Designing a minibinder against a Streptomyces 3'-5' exonuclease

The target is a 3'-5' exonuclease from an unclassified Streptomyces, and the sequence used here may be a single domain of it.

Target sequence: MKPDHARFLNVIDVEATCWEFDAPEGQVSEIIEIGLCVVDVETRERTARDRILVRPGTSRVSDFCHRLTGLSQEEVDGGVDFRTACATLAERHRGASRRWASWGDYDRKQFQRQCSGADVPYPFAPRHINAKAVFSEAHGLKSRPGMARALRRVGLPLEGRHHNGADDAWNIGALVLHLIDHGSWPGRRT

The binding site spans several helices and loops of the target and presents a mixture of acidic, basic and nonpolar side chains. The binder is an 85-residue miniprotein with four helices.

Starting design: MPLSYEDLTDEQKEELKEFIREIYAAIGKNPSDEEVESKLKSIASNIFYLGDDPEDDVKQLGFFGKPNKAQIEDYLFDLSEENEQ

Modelled complex:
Amino acid sequence: MKPDHARFLNVIDVEATCWEFDAPEGQVSEIIEIGLCVVDVETRERTARDRILVRPGTSRVSDFCHRLTGLSQEEVDGGVDFRTACATLAERHRGASRRWASWGDYDRKQFQRQCSGADVPYPFAPRHINAKAVFSEAHGLKSRPGMARALRRVGLPLEGRHHNGADDAWNIGALVLHLIDHGSWPGRRT
Amino acid sequence: MPLSYEDLTDEQKEELKEFIREIYAAIGKNPSDEEVESKLKSIASNIFYLGDDPEDDVKQLGFFGKPNKAQIEDYLFDLSEENEQ
Repeated sequence: MKPDHARFLNVIDVEATCWEFDAPEGQVSEIIEIGLCVVDVETRERTARDRILVRPGTSRVSDFCHRLTGLSQEEVDGGVDFRTACATLAERHRGASRRWASWGDYDRKQFQRQCSGADVPYPFAPRHINAKAVFSEAHGLKSRPGMARALRRVGLPLEGRHHNGADDAWNIGALVLHLIDHGSWPGRRT
Repeated sequence: MPLSYEDLTDEQKEELKEFIREIYAAIGKNPSDEEVESKLKSIASNIFYLGDDPEDDVKQLGFFGKPNKAQIEDYLFDLSEENEQ
């Protein structure tokens, strides 16, 4: 039986306030939805999923952001603040002890920026797995495909709605399981 | 100083244009080749260095607002750490 931190992997996808063009004066991108999929590497299953809505502190949901993510200002206004969201990740999902992954580096960089800027404890282990990079190397690709293209390449369905954080985290979890099943997922000792 | 559009290879340009088209498709738009080119040129003026995953850099710098000085410094620091592969 593997210990929790070696058995469970937290797969993260975030949505953040965004704009087709420049952000309005005084606004910067802020996380508004955290999707999480827990992968059990021992049973090779996606065993949990979570969705945390996060209230932005200074930015608003633009029309572009709403069309892209499906999130409304009213929904995100009802979310928890960023500090509470990070505490939830750390406590509910053992965030600081489990390995964690996302599709690319954007999610890691956004959490680092917001945690530093708001003096919020970072909710994850310091090492992060870029599942997009792992996928591209495993398949000998010269480019790093986005989630939807990666799903098509390996014949996996896109479940739910792309650019929805919870659905994207679930789909990334399926790609991670694909990589585990093909022996391409990094171990702690490799 | 930011990278210029002219610093991108043809392959990088095509990859980034495809990513830009995917974002617009997600919001129900089908921009012309000229519009996609113009967006890429605008984004390129805000990029200081492309890392290993240029789509993340474009997403961060092109659709999530112009970076402030601290974000740029963090981005450049991250690239120096990734220099090792």

All structures and binding outcomes here are computed rather than measured, and they may be mistaken. Each variant is made from the baseline, meaning the best design so far, and is compared with it.

1. F64E puts an acid in a binder loop, where Phe64 rests against the target's Ala16, Thr17, Cys18, Ser29 and Tyr106. In terms of predicted binding, F64E is a step backward from the baseline. The variant cannot be placed reliably on the target, so its contacts are unknown. Glutamate probably fails to replace the ring's broad surface, and burying a charge is costly. Phe64 stays.

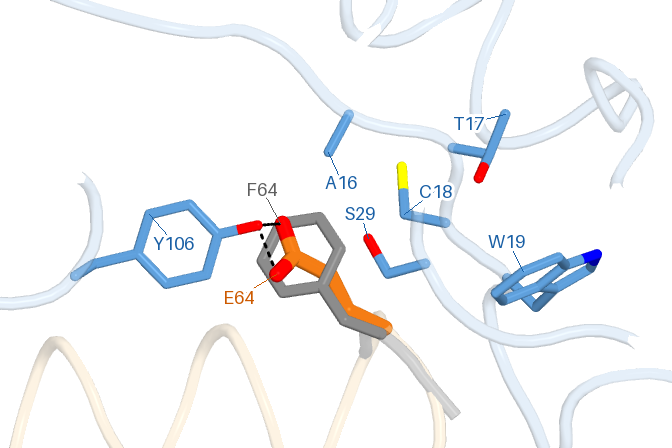
F64E, with the old side chain in gray, the new one in orange, and target residues including Cys18, Trp19 and Tyr106 in blue. Here and below, any dashes link polar atoms that lie close in one sampled model; a bond that most other predictions lack is treated as absent in the text.

2. Q60M changes a glutamine in binder helix 3 that only grazes the target's Tyr106 and Gln110. Checked in silico, it looks like a wash. Methionine just brushes Tyr106, while elsewhere a salt bridge appears and some packing is lost. A more hydrophobic side chain presumably earns little when so little of it meets the target, and the baseline stands.

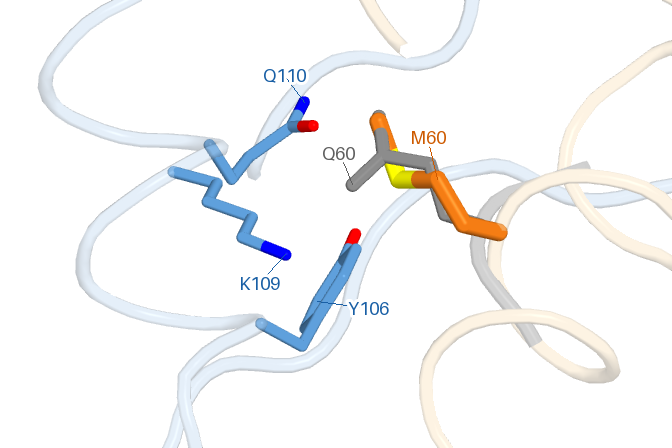
Q60M beside target residues Tyr106, Lys109 and Gln110.

3. K66L removes the charge from a binder loop lysine in marginal contact with the target's Asp22. If K66L goes ahead, the baseline is expected to be matched as a binder. Leucine finds no lasting partner. Elsewhere, binder Asp52 gains a salt bridge to target Arg144, and binder Glu18 loses one to target Arg149. The lysine seems to contribute little in this baseline, and the mutation is not kept.

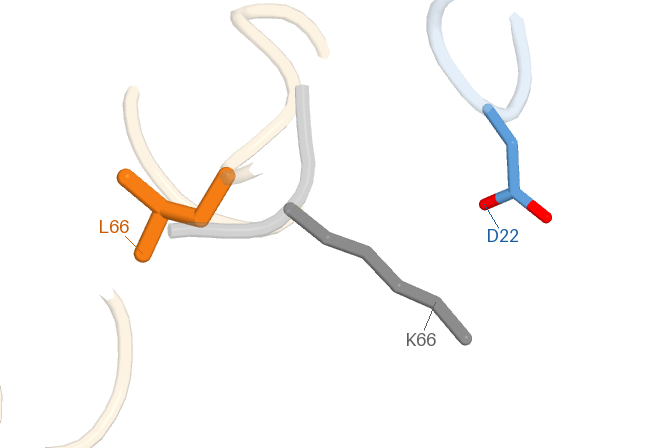
K66L beside target residue Asp22.

4. I27E alters binder helix 1, where Ile27 nestles against the target's own Phe64, along with Arg67 and Leu68. In the prediction, the I27E variant looks like a far worse binder than the baseline. No dependable arrangement of the complex emerges. Although Arg67 might seem a partner for an acid, its neighbors are nonpolar, and a carboxylate there probably gives up water without adequate compensation. Ile27 is retained.

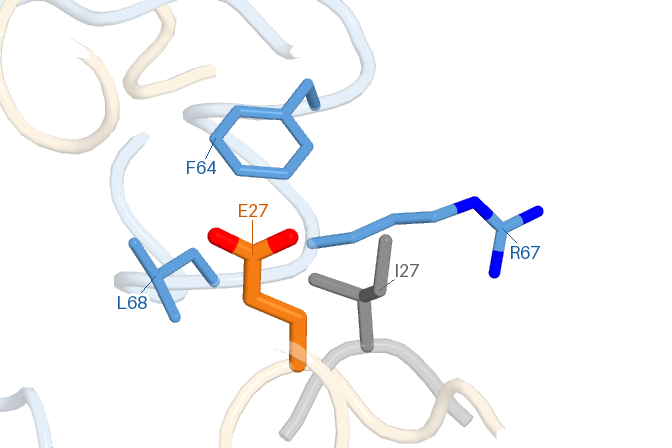
I27E, laid onto the baseline's pose, with target residues Phe64, Arg67 and Leu68.

5. I27W replaces the same isoleucine with a large aromatic residue, again facing target Phe64, Arg67 and Leu68. My read on the prediction for I27W is that it probably means a large loss in affinity. The binder's position is again unresolved. Taken together, the two mutations suggest that this patch needs a side chain that is both nonpolar and compact, with tryptophan too bulky to fit. The baseline is unchanged.

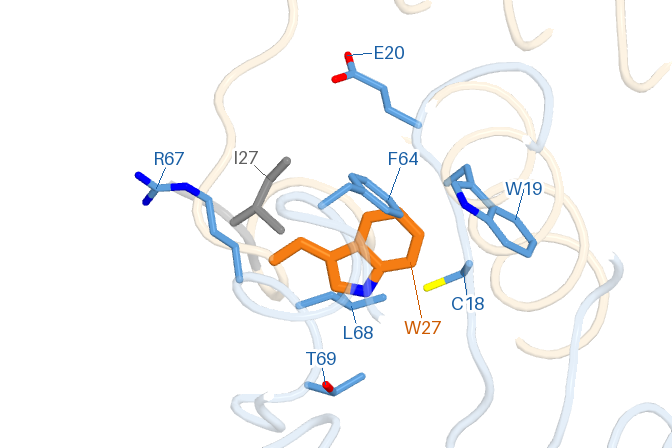
I27W, laid onto the baseline's pose, with target residues including Trp19, Phe64, Arg67 and Leu68.

6. D78E lengthens an acid in binder helix 4 that lies just within reach of the target's Arg108, Lys109 and Gln112. The variant's computed affinity for the target is maintained. Glutamate makes only a glancing contact with Gln112. With the charge preserved and the position loosely engaged, an extra methylene probably matters little. Asp78 stays.

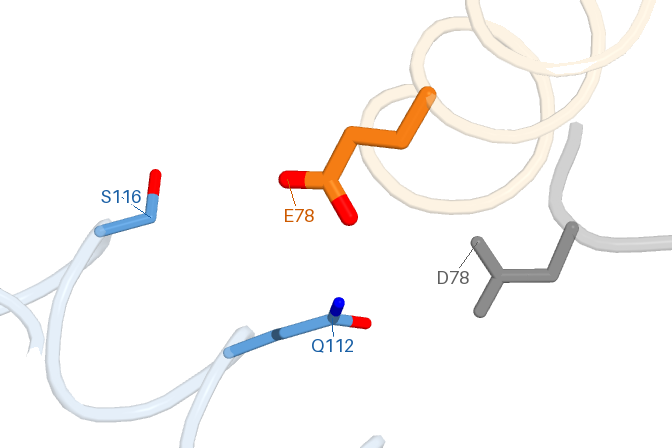
D78E, with the old binder laid onto the new pose, near target residues Gln112 and Ser116.

7. E15Q neutralizes a glutamate in binder helix 1 that lies against target Ser143 and hydrogen-bonds to it. In terms of predicted binding, E15Q is a large improvement over the baseline. Gln15 hydrogen-bonds to the backbone of target Arg144 instead. An amide can donate hydrogen bonds as well as accept them, which may suit this loop better than a carboxylate does. Distant contacts shift too: binder Gln60 meets target Lys109, binder Phe63 meets target Cys18, and binder Gly62 takes over from Phe63 in pairing with the backbone of target Trp19. The gain may therefore partly reflect a resettling of the whole binder. E15Q is carried forward.

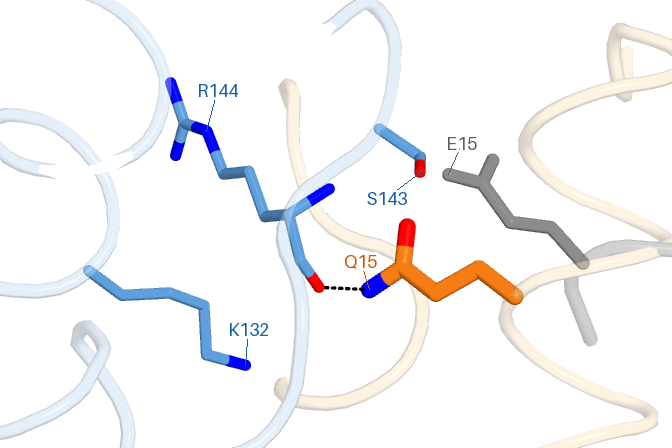
E15Q with target residues Lys132, Ser143 and Arg144.

8. E22D shortens an acid in binder helix 1 that, in the new baseline, forms a salt bridge with target Arg149 and a hydrogen bond with target His162. Checked in silico, the mutation looks like an even trade. Aspartate keeps the salt bridge but not the histidine bond, and binder Asp78 loses a salt bridge to target Arg113. A shorter carboxylate apparently serves about as well here. The baseline keeps Glu22.

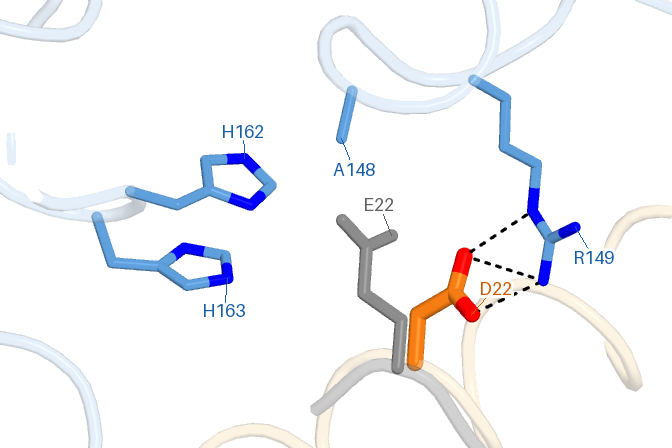
E22D with target residues Ala148, Arg149, His162 and His163.

9. E22N puts a neutral amide in place of the same glutamate, the partner of target Arg149 and His162. If E22N goes ahead, the baseline is predicted to be by far the better binder. There is no trustworthy complex from which to read contacts. Still, asparagine is nearly the size of the tolerated aspartate, so the missing negative charge is a likelier cause than the shorter reach. The mutation is dropped.

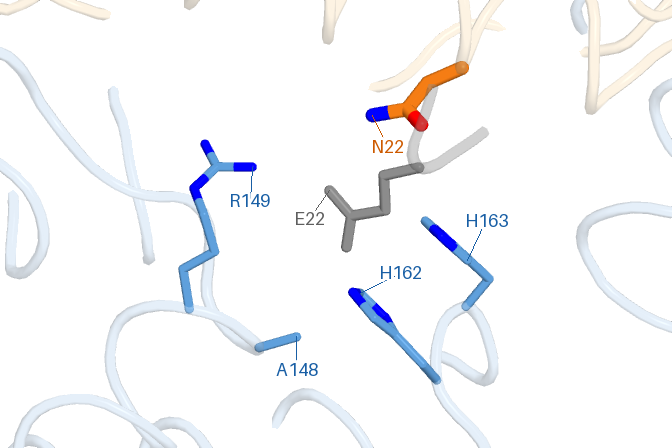
E22N, laid onto the baseline's pose, with target residues Ala148, Arg149, His162 and His163.

10. A70V enlarges an alanine in binder helix 4 that scarcely reaches target Val28. As modelled, the A70V variant looks like neither a better nor a worse binder than the baseline. Valine does settle against Val28, while the salt bridge from binder Asp78 to target Arg113 disappears. The added nonpolar contact may be too small to matter, or may be offset by that loss. Ala70 remains.

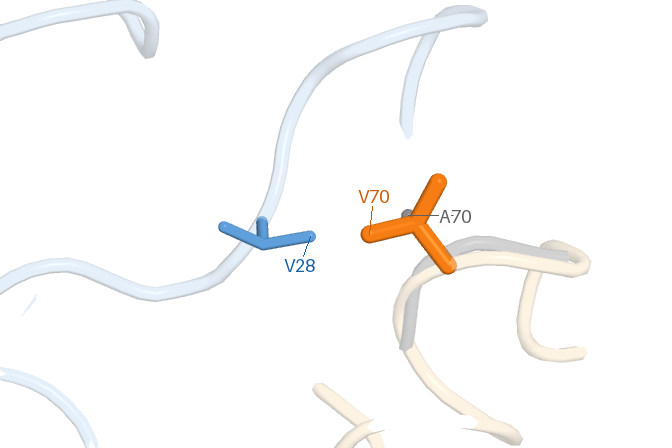
A70V beside target residue Val28.

11. Q71Y introduces an aromatic ring at the next position in binder helix 4, where glutamine now leans on target Val28. My read on the computed result is that Q71Y probably makes no real difference to affinity. Tyrosine also leans on Val28, and binder Asp74 loses its packing and salt bridge with target Arg113. There seems to be room for the ring but no new partner for it, and it is not adopted.

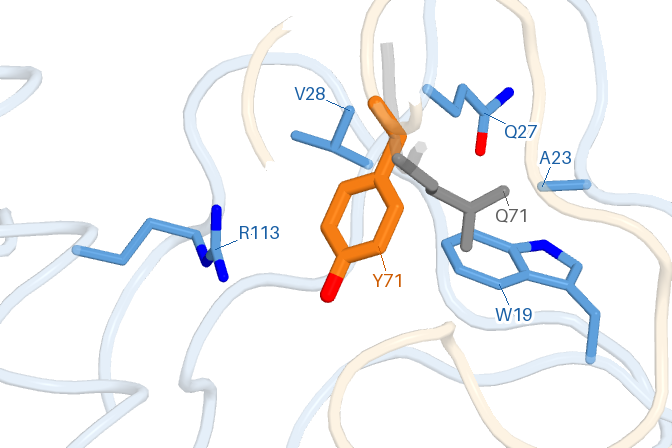
Q71Y with target residues including Gln27, Val28 and Arg113.

12. Y24E replaces a tyrosine in binder helix 1 that lies along target Glu20 and hydrogen-bonds to it. The variant's predicted affinity for the target decreases sharply. Its binding geometry is too uncertain to describe. A plausible explanation is that the mutation removes both a ring and a hydrogen-bond donor while setting a negative charge beside another. Tyr24 is retained.

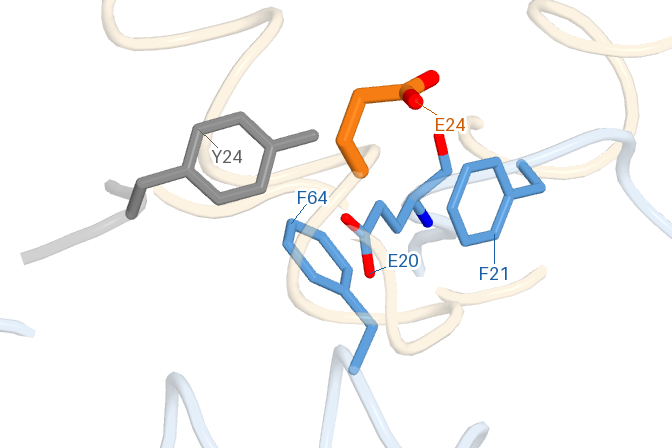
Y24E, laid onto the baseline's pose, with target residues Glu20, Phe21 and Phe64.

13. N68S shortens a binder loop residue that hydrogen-bonds to the backbone of target Pro24 and Gln27. In terms of predicted binding, N68S is an improvement over the baseline. Serine keeps the bond to Gln27, gives up the one to Pro24, and sits against target Glu25. Nearby, binder Lys66 now rests on target Asp22, binder Ala70 meets target Gly26, and binder Gln71 hydrogen-bonds to the backbone of target Ser29. The smaller polar side chain probably lets the two loops fit more closely. N68S joins E15Q in the baseline.

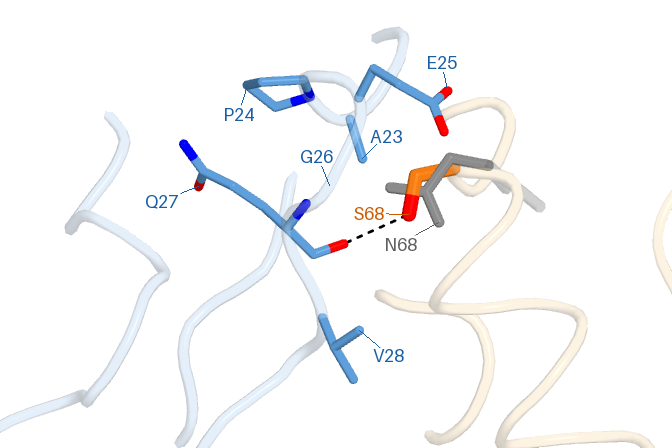
N68S with target residues Ala23 through Val28.

14. E18D trims a glutamate in binder helix 1 that lies against target Arg149 and forms a salt bridge with it. Checked in silico, it looks like a wash. Aspartate preserves both interactions, which probably explains the tolerance, since a flexible arginine can adjust to a shorter partner. Elsewhere, binder Gln15 gains packing with target Arg144, and binder Ala70 loses its contact with target Gly26. Glu18 stays.

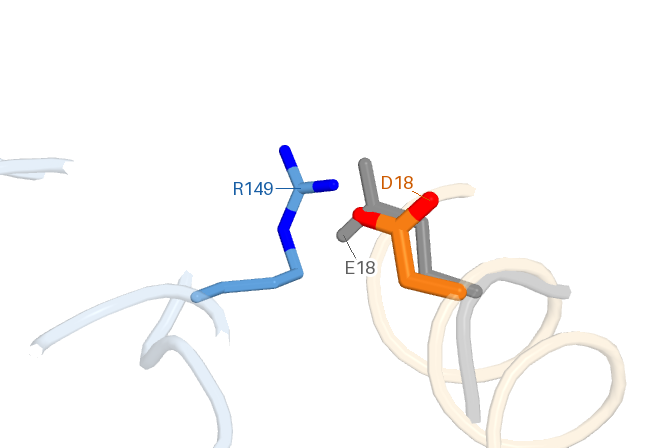
E18D beside target residue Arg149.

15. K39R exchanges one basic residue for another in binder helix 2, where lysine hydrogen-bonds to the backbone of target Glu20. If K39R goes ahead, the variant is expected to bind about as well as the baseline. Arginine keeps that bond and adds contact with target Phe21. Either donor seems adequate, and the extra contact brings no evident benefit. The baseline keeps Lys39.

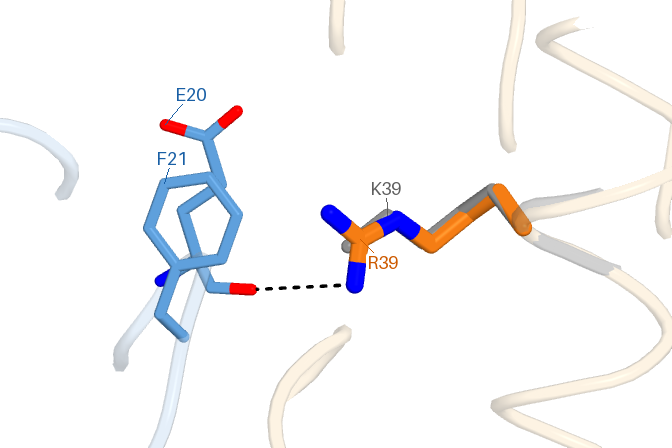
K39R with target residues Glu20 and Phe21.

16. E22H places an imidazole at binder position 22, where the current baseline's glutamate hydrogen-bonds to target His162 and His163 and rests against His162. The variant's computed affinity for the target decreases greatly. No convincing bound arrangement is found. Histidine is bulkier and carries no negative charge. Since aspartate is tolerated and asparagine is not, the simplest inference is that this position needs a carboxylate, whether its modelled partner is Arg149 or the histidine pair. The mutation is set aside.

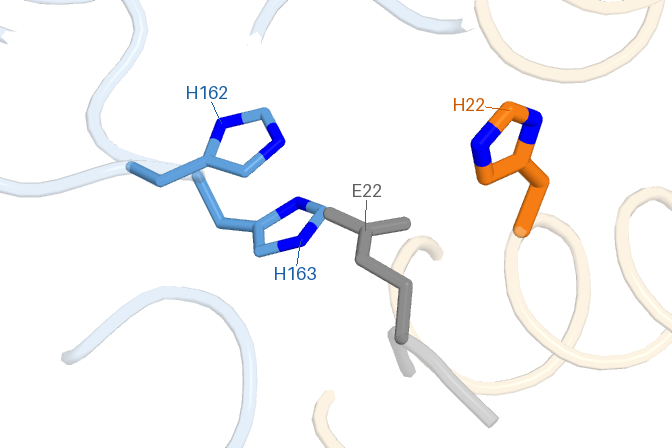
E22H, laid onto the baseline's pose, with target residues His162 and His163.

The best design overall is E15Q+N68S. It is predicted to bind far better than the starting design, and its interface is modelled with confidence.

Final sequence: MPLSYEDLTDEQKEQLKEFIREIYAAIGKNPSDEEVESKLKSIASNIFYLGDDPEDDVKQLGFFGKPSKAQIEDYLFDLSEENEQ

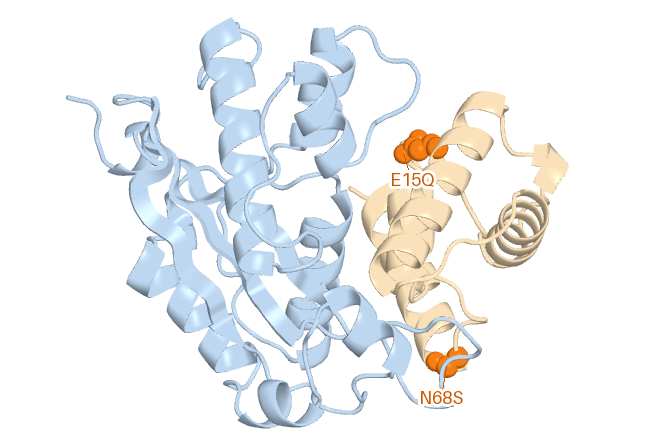
The final complex, with the target in pale blue, the binder in pale orange, and the side chains changed by E15Q+N68S as orange spheres.

What does this target want from a binder? The predictions place the clearest demands on binder helix 1. They favor glutamine over glutamate at position 15, facing the backbone of target Arg144, and an acid of either length at 22, near target Arg149, His162 and His163. They favor tyrosine at 24, against target Glu20, and a compact hydrophobic residue such as isoleucine at 27, on the patch formed by target Phe64, Arg67 and Leu68. In the loop after binder helix 3, they favor keeping phenylalanine at 64 and using a small hydrogen-bonding residue, serine, at 68.

Other contacts support the final model. That same binder loop pairs its backbone with the target's around Trp19. Binder Asp53 and Glu55 form salt bridges with target Lys132, binder Asp74 with target Arg113, and binder Glu82 with target Arg108, although no variant tests these acids. Either acid is predicted to serve at binder position 18, and either lysine or arginine at 39. The mutations tried at 60, 66, 70, 71 and 78 make little predicted difference.

The predictions argue against glutamate at binder positions 24, 27 or 64, against a large ring at 27, and against removing the negative charge at 22. Replacing an acid with an amide helps predicted binding greatly at 15 and harms it greatly at 22, just two helical turns away, so the favored charge depends on the particular target groups that each side chain faces.